Researcher: The target is a PadR family transcriptional regulator from Curtobacterium, and the binder is a nanobody.

Target sequence: MSTPELREPAFWVLTTLARGRAHGYGIIQSVAELSAGNVALAVTTLYKTLERLESDGLVEGAGDEVTGGRLRRYYALTSAGTRRLEDETERLALKVRALEAGLRRPSVAPGRAVGA

Starting nanobody: EVQLVESGGGLVQPGGSLRLSCAASGFKSDNYYEIGWVRRAPGKGEELVARISSYSGSTYYADSVKGRFTISADISKNTAYLQMNSLRVEDTAVYYCARSDYSDDDPEGTVIWGQGTLVTVSS

Predicted structure:
């Protein structure tokens, strides 16, 4: 039992980093975009999550830069991080397939009211 | 207002040591922050030399200084230190303390810079 469920902040951080390395503010912006505004990470939650993911070997530092008057640390997935996210993708796909199968009910003939 | 006050630079022979200090004031005590040194040598761009995280204590060192420089922080004094050992002529630069605080009000972590401290390594 060495692979606990991904909590929502960890899921979104890892998903962001699957697109390429990113710095902390870039991760916050990407999470908001990818979740269609449904998830907004507080800064403290972001950095606690990154520390946990680094400690678990799923994320690593991917460069530090001084750019445009900003000191930025970039993060990237490790191989273990990529594999963990691939496993989560399979788990979520099973849930989506089960849900879609359940919602695909035979429809009734026209003339019976069905709430929207 | 926020301030970073640097000290500890000077002239030193190759192989010598210096310790830079950066005392912070006016910052919120509960922010996640990173603090470190950026150096600028004549005719060269900026190089992040070392950085330490307030939350985890994790450190970063440029390849050019690994094994020779050590960054540390005394949270109770709001002061960071850069111990520079085995100094080389190539370490000659102006060293700027740089601190980025991250909060929901400033998630980009705008950098606050110190005044710069000249380090000259010359025989």
């Amino acid at each position: 039992m060495s692979t606990p469920e991904l909590r929502e902040p960890a899921f979104w951080v890892l998903t962001t980093l699957a697109r390429g390395r990113a710095h902390g503010y870039g991760i916050i912006q990407s999470v908001a975009e990818l979740s269609a505004g449904n998830v907004a990470l507080a800064v403290t939650t972001l950095y606690k999550t990154l520390e946990r993911l680094e400690s678990d070997g799923l994320v690593e530092g991917a460069g530090d830069e001084v750019t445009g008057g900003r000191l930025r640390r970039y993060y990237a997935l490790t191989s273990a991080g990529t594999r963990r996210l691939e496993d989560e993708t399979e788990r979520l796909a099973l849930k989506v397939r089960a849900l879609e199968a359940g919602l695909r009910r035979p429809s009734v003939a026209p003339g019976r009211a069905v709430g929207a | 207002e926020v301030q970073l006050v640097e000290s500890g630079g000077g002239l030193v022979q190759p192989g010598g040591s210096l310790r830079l200090s950066c005392a912070a004031s006016g910052f919120k005590s509960d922010n996640y922050y990173e603090i470190g040194w950026v150096r600028r040598a004549p005719g060269k761009g900026e190089e992040l030399v070392a950085r330490i995280s307030s939350y985890s204590g994790s450190t970063y060192y440029a390849d050019s200084v690994k094994g020779r420089f050590t960054i540390s922080a005394d949270i109770s004094k709001n002061t960071a230190y850069l111990q520079m050992n085995s100094l080389r002529v190539e370490d000659t630069a102006v060293y700027y303390c740089a601190r980025s605080d991250y909060s929901d009000d400033d998630p980009e972590g705008t950098v606050i810079w110190g005044q710069g401290t000249l380090v000259t390594v010359s025989s």

Where do they meet?

Modeller: The site spans the target's helical residues Y25, V43, Y47, K48 and E51, and strands carrying D64, V66, R70, L71 and R73. Numbering is sequential along each chain, with no antibody scheme. All structures and binding effects here are computed, not measured.

Researcher: Each round is compared with the best design so far, the template. What does S100I/E108Q do in CDR3?

Modeller: It is predicted to be harmless but no help, so the template stays. Isoleucine rests against target L71, which serine only grazes. Glutamine keeps contact with target Y25 and R70, but trades the R70 salt bridge for a hydrogen bond. Other contacts come and go, so the effects may cancel.

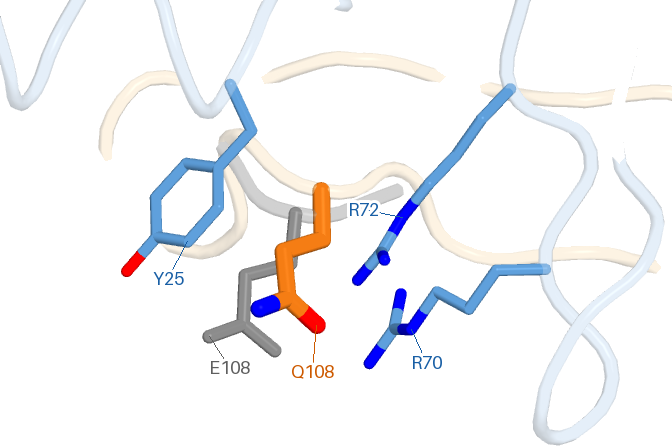
E108Q beside target Y25, R70 and R72, with the old side chain gray, the new one orange and target residues blue. The close-ups each come from a single predicted structure, whose polar contacts are dashed; the text goes by what most predictions agree on, which may be fewer bonds.

Researcher: What about D104L, also in CDR3?

Modeller: That is a large predicted loss. Aspartate hydrogen-bonds to the backbone of target V43, whereas the leucine variant cannot be placed reliably. Leucine's side chain cannot form that bond, which suggests a polar anchor is lost.

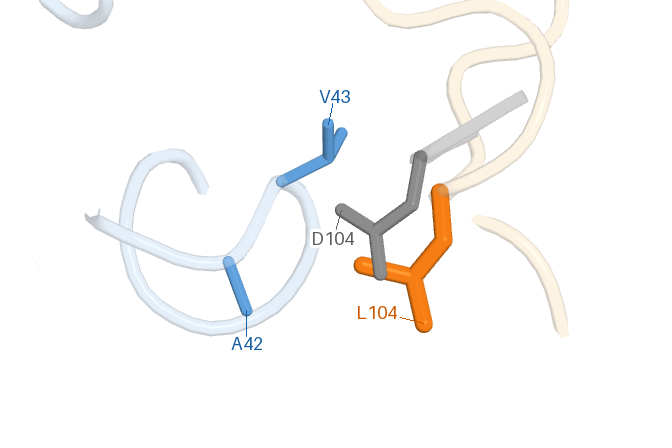
D104L with target A42 and V43.

Researcher: And Y55W/D104M, which brings in CDR2?

Modeller: The pair gives a poorer predicted binder. Binder Y55 normally lies against target K48 and E51, but the variant's position is uncertain. Tryptophan adds bulk and methionine removes the carboxylate that bonds to target V43; either could be responsible.

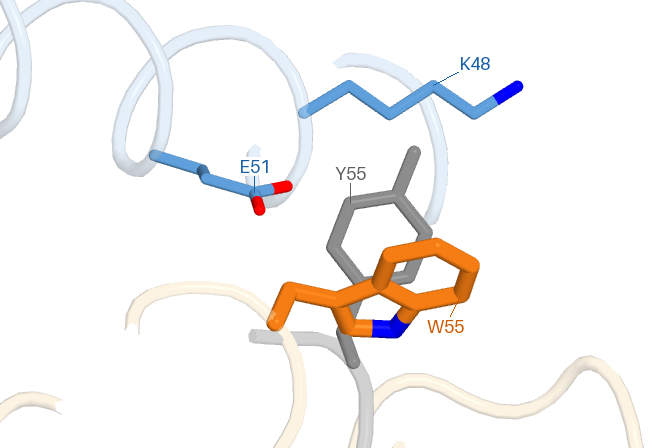
Y55W with target K48 and E51.

Researcher: How does D104F/T110Q fare within CDR3?

Modeller: It is predicted to be very harmful. Both original side chains make hydrogen bonds, to target V43 and R70 respectively, and no dependable arrangement emerges without them. Phenylalanine plausibly shares leucine's problem, though glutamine may contribute.

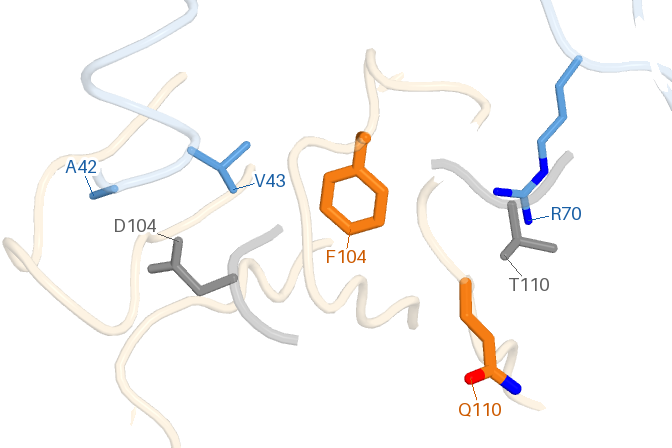
D104F/T110Q with target A42, V43 and R70.

Researcher: What does T110S do alone?

Modeller: Predicted binding is about level, and the template stays. Serine loses threonine's hydrogen bond to target R70, and binder S58 loses one to target R73. The backbone of binder G109 picks up a bond to R70, perhaps compensating.

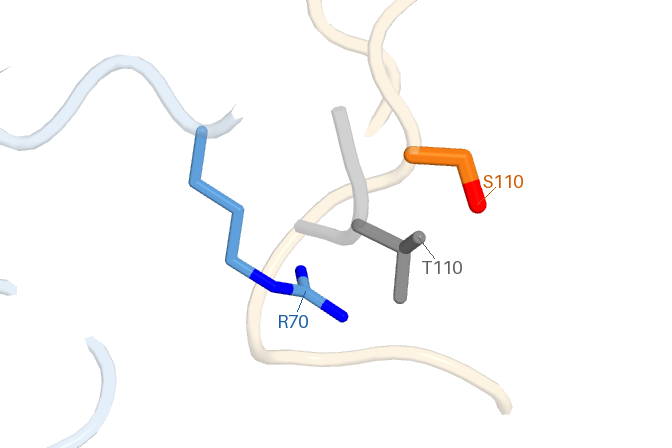
T110S with target R70.

Researcher: And S103T, in the same loop?

Modeller: It brings a predicted gain and joins the template. Serine and threonine both merely brush target V43, so contacts don't explain it. Threonine's branched side chain may help set the loop's shape.

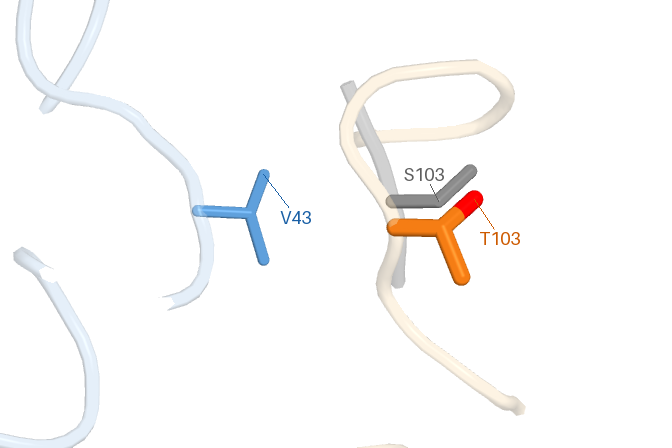
S103T with target V43.

Researcher: What happens next door with Y102S?

Modeller: The swap is predicted to be harmful. Serine still touches target Y47, but tyrosine's hydrogen bond to the backbone of target L71 disappears. A hydroxyl on so short a side chain probably cannot reach that far.

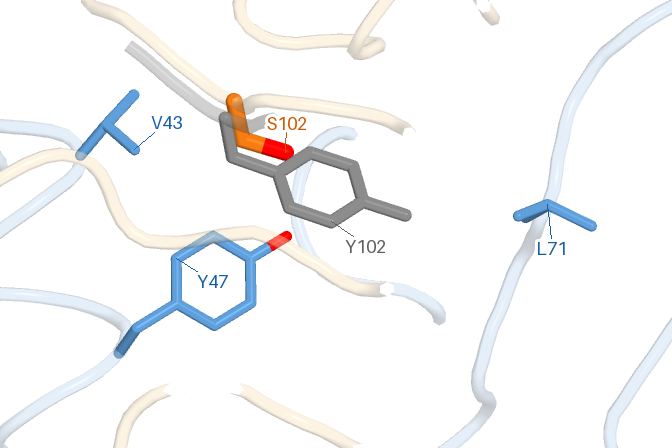
Y102S with target V43, Y47 and L71.

Researcher: How about P107Y/G109E, further along CDR3?

Modeller: This is a much poorer predicted binder, with no trustworthy placement. In the template, proline sits against target Y25 and glycine skims target R70. Both residues have unusual backbone preferences, so either swap might distort the loop.

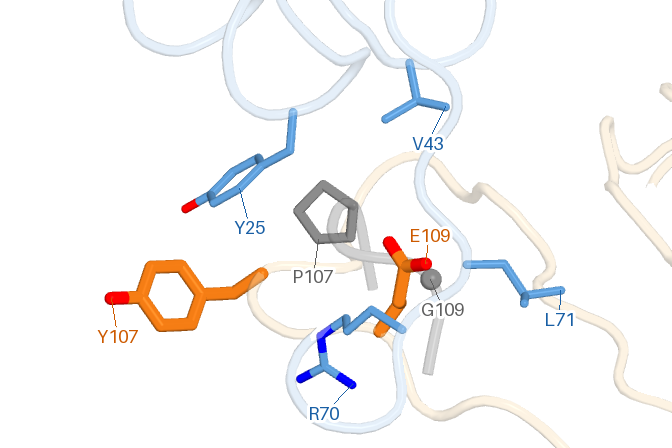
P107Y/G109E laid onto the earlier design's pose, with target Y25, V43, R70 and L71.

Researcher: What does T103A give?

Modeller: A predicted loss. Alanine has the same marginal contact with target V43 as threonine, so any role for the missing hydroxyl and branch may lie within the binder.

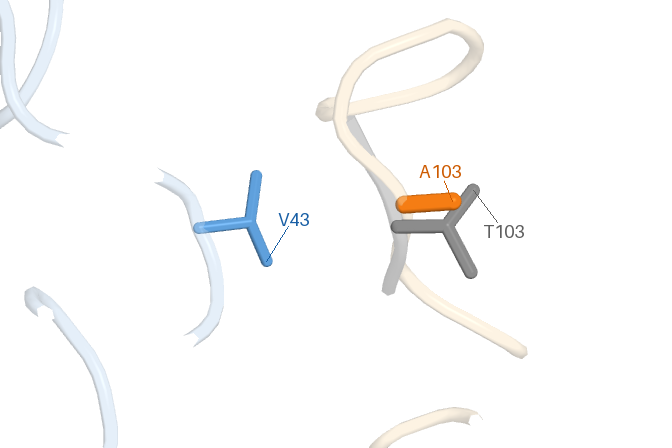
T103A with target V43.

Researcher: And Y102G?

Modeller: The predicted loss is large. Glycine removes the side chain linking target Y47 to the L71 backbone, and the complex becomes uncertain. It may fare worse than serine because it also sacrifices the remaining packing and loosens CDR3.

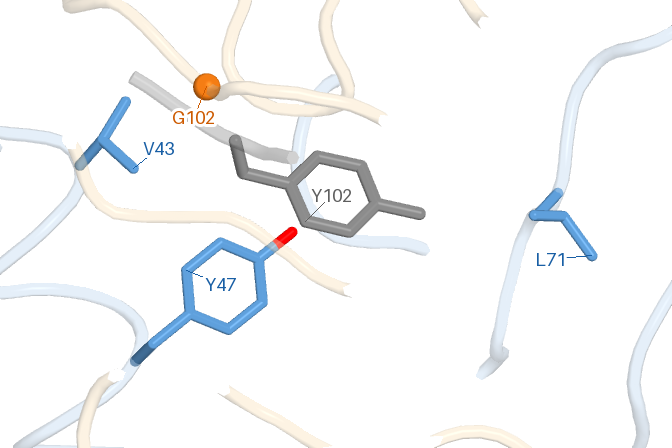
Y102G with target V43, Y47 and L71.

Researcher: How does E108W do in that loop?

Modeller: It makes a poorer predicted binder. Tryptophan keeps contact with target Y25 and R70 and adds H23 and R72, but gives up the R70 salt bridge. Beside two arginines, a charged or polar side chain seems more suitable than a broad ring.

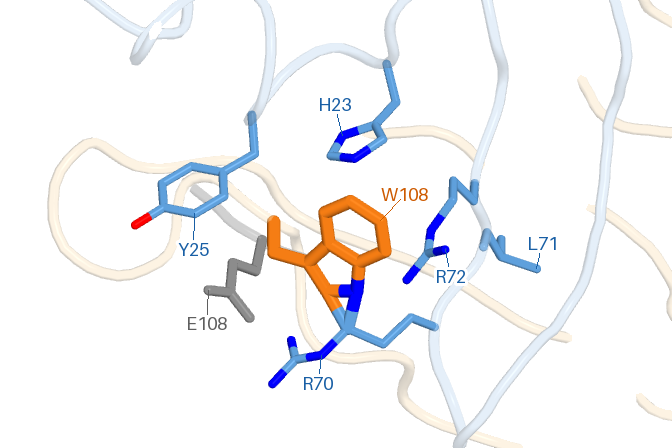
E108W with target H23, Y25, R70, L71 and R72.

Researcher: What about T103G?

Modeller: It is predicted to be harmful. Contact with target V43 is minimal before and after, so added backbone flexibility is a possible cause.

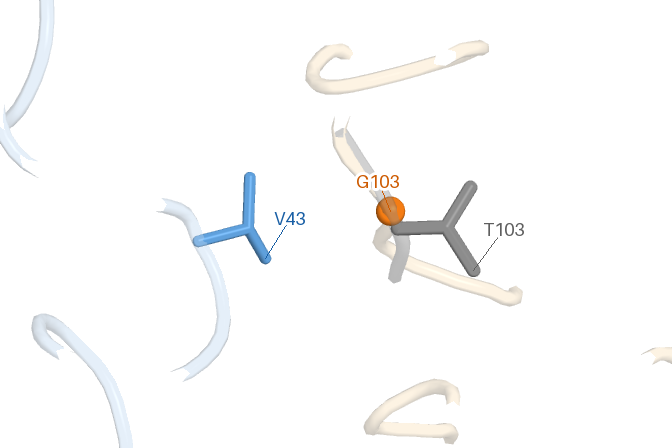
T103G with target V43.

Researcher: And P107I by itself?

Modeller: The result is a predicted loss. Isoleucine retains proline's contact with target Y25, reaches I28 and V43, and hydrogen-bonds through its backbone to target Y47. Those additions don't explain a loss; proline's rigidity may matter more.

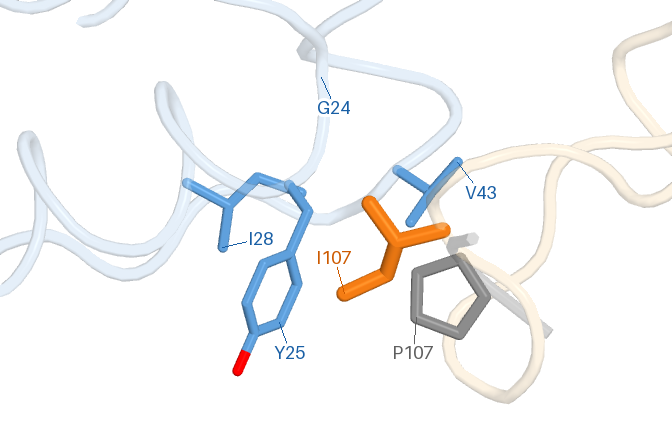
P107I with target G24, Y25, I28 and V43.

Researcher: What does T103M do?

Modeller: It yields a poorer predicted binder. Despite its length, methionine still only grazes target V43. Threonine outranks serine, alanine, glycine and methionine, and it alone branches next to the backbone, consistent with a role in loop shape.

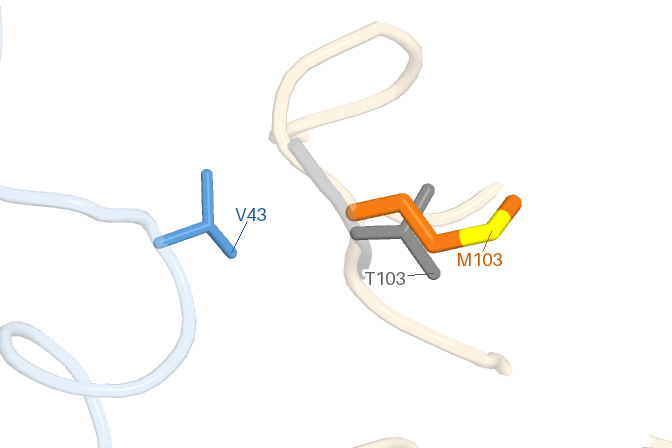
T103M with target V43.

Researcher: How does D104L fare now that the template carries T103?

Modeller: Again it is predicted to be very harmful. Here aspartate touches target A42 as well as bonding to the V43 backbone, while leucine leaves the binder without a reliable position. The neighbouring threonine apparently cannot make up for that anchor.

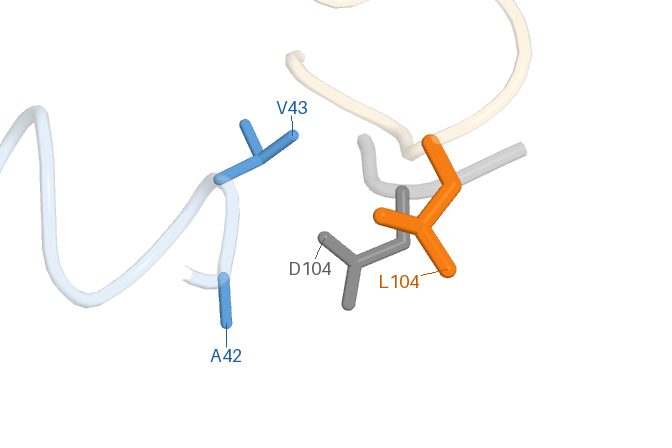
D104L with target A42 and V43.

Researcher: What about S53T/A98L, in CDR2 and CDR3?

Modeller: That is a large predicted gain, and both swaps enter the template. Position 53 hardly contacts target R73 either way, while leucine, like alanine, rests on target L71. The backbones of binder E108 and G109 gain hydrogen bonds to target R70, and binder W113 gains one to the target G69 backbone, though E108 loses its salt bridge. Leucine may fill space better, but neither swap is tested alone.

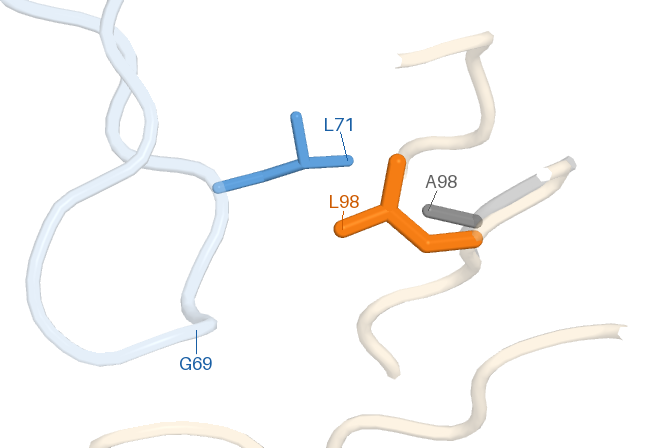
A98L with target G69 and L71.

Researcher: And T53R/P107Y?

Modeller: Together they make a far poorer predicted binder, whose contacts cannot be assigned with confidence. Arginine could bring like charge near target R73, which threonine just brushes, while tyrosine replaces the proline against target Y25. Both pairs containing P107Y fare badly, but neither isolates it.

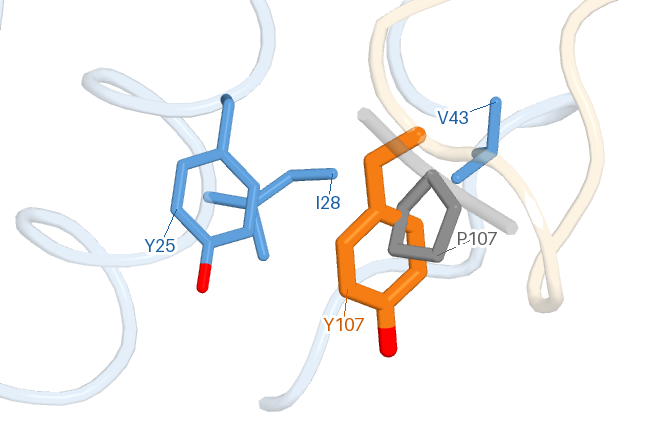
P107Y with target Y25, I28 and V43.

Researcher: What does E34M do in CDR1?

Modeller: It is predicted to be helpful and is carried forward. Glutamate only skims target L71, R73 and Y75, whereas methionine settles against L71, R72 and R73. Among other shifts, binder L98 reaches target V66, and binder E108 regains its salt bridge as the two backbone bonds to target R70 go. An uncharged, flexible chain probably suits L71 and the arginines' hydrocarbon stems. It also removes a negative charge that lies near target D64 in the starting design.

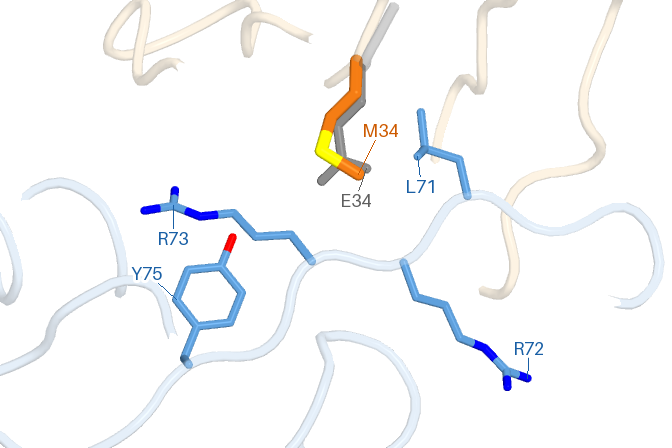
E34M with target L71, R72, R73 and Y75.

Researcher: Which design ranks highest overall?

Modeller: The one carrying E34M/S53T/A98L/S103T, a far better predicted binder than the start, with a confidently modelled interface.

Its sequence: EVQLVESGGGLVQPGGSLRLSCAASGFKSDNYYMIGWVRRAPGKGEELVARITSYSGSTYYADSVKGRFTISADISKNTAYLQMNSLRVEDTAVYYCLRSDYTDDDPEGTVIWGQGTLVTVSS

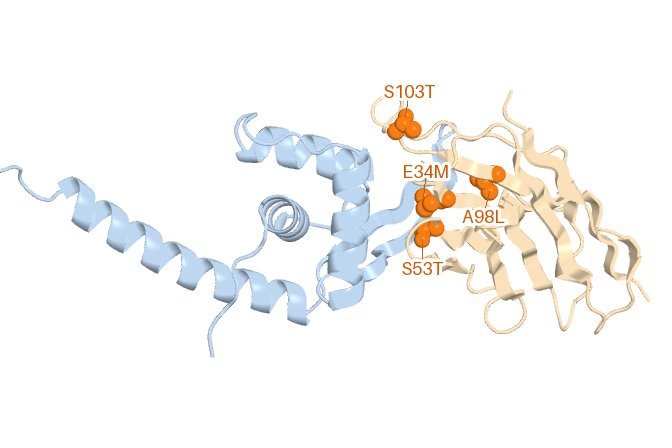
The whole final complex, with the target pale blue, the binder pale orange and side chains that differ from the start as orange spheres.

Researcher: What does this target want from a binder?

Modeller: The predictions favor hydrophobic side chains around target V66 and L71, supplied by binder M34 and L98 alongside V38, L48, V111 and W113, although L98 shares its credit with T53. In CDR3 they favor tyrosine at 102 and aspartate at 104, both bonding to target backbone, threonine at 103, proline at 107 against target Y25, and glutamate at 108 beside target R70 and R72. Serine at 110 is tolerated, as is glutamine at 108 when paired with S100I. Binder R51 also forms a salt bridge with target D64, though no swap tests it.

The predictions argue against hydrophobic residues at 104, small ones at 102, tryptophan at 108, and replacing the threonine at 103 or proline at 107. Extra contacts alone do not make a better predicted binder here, especially when they may cost CDR3 its shape or its polar partners.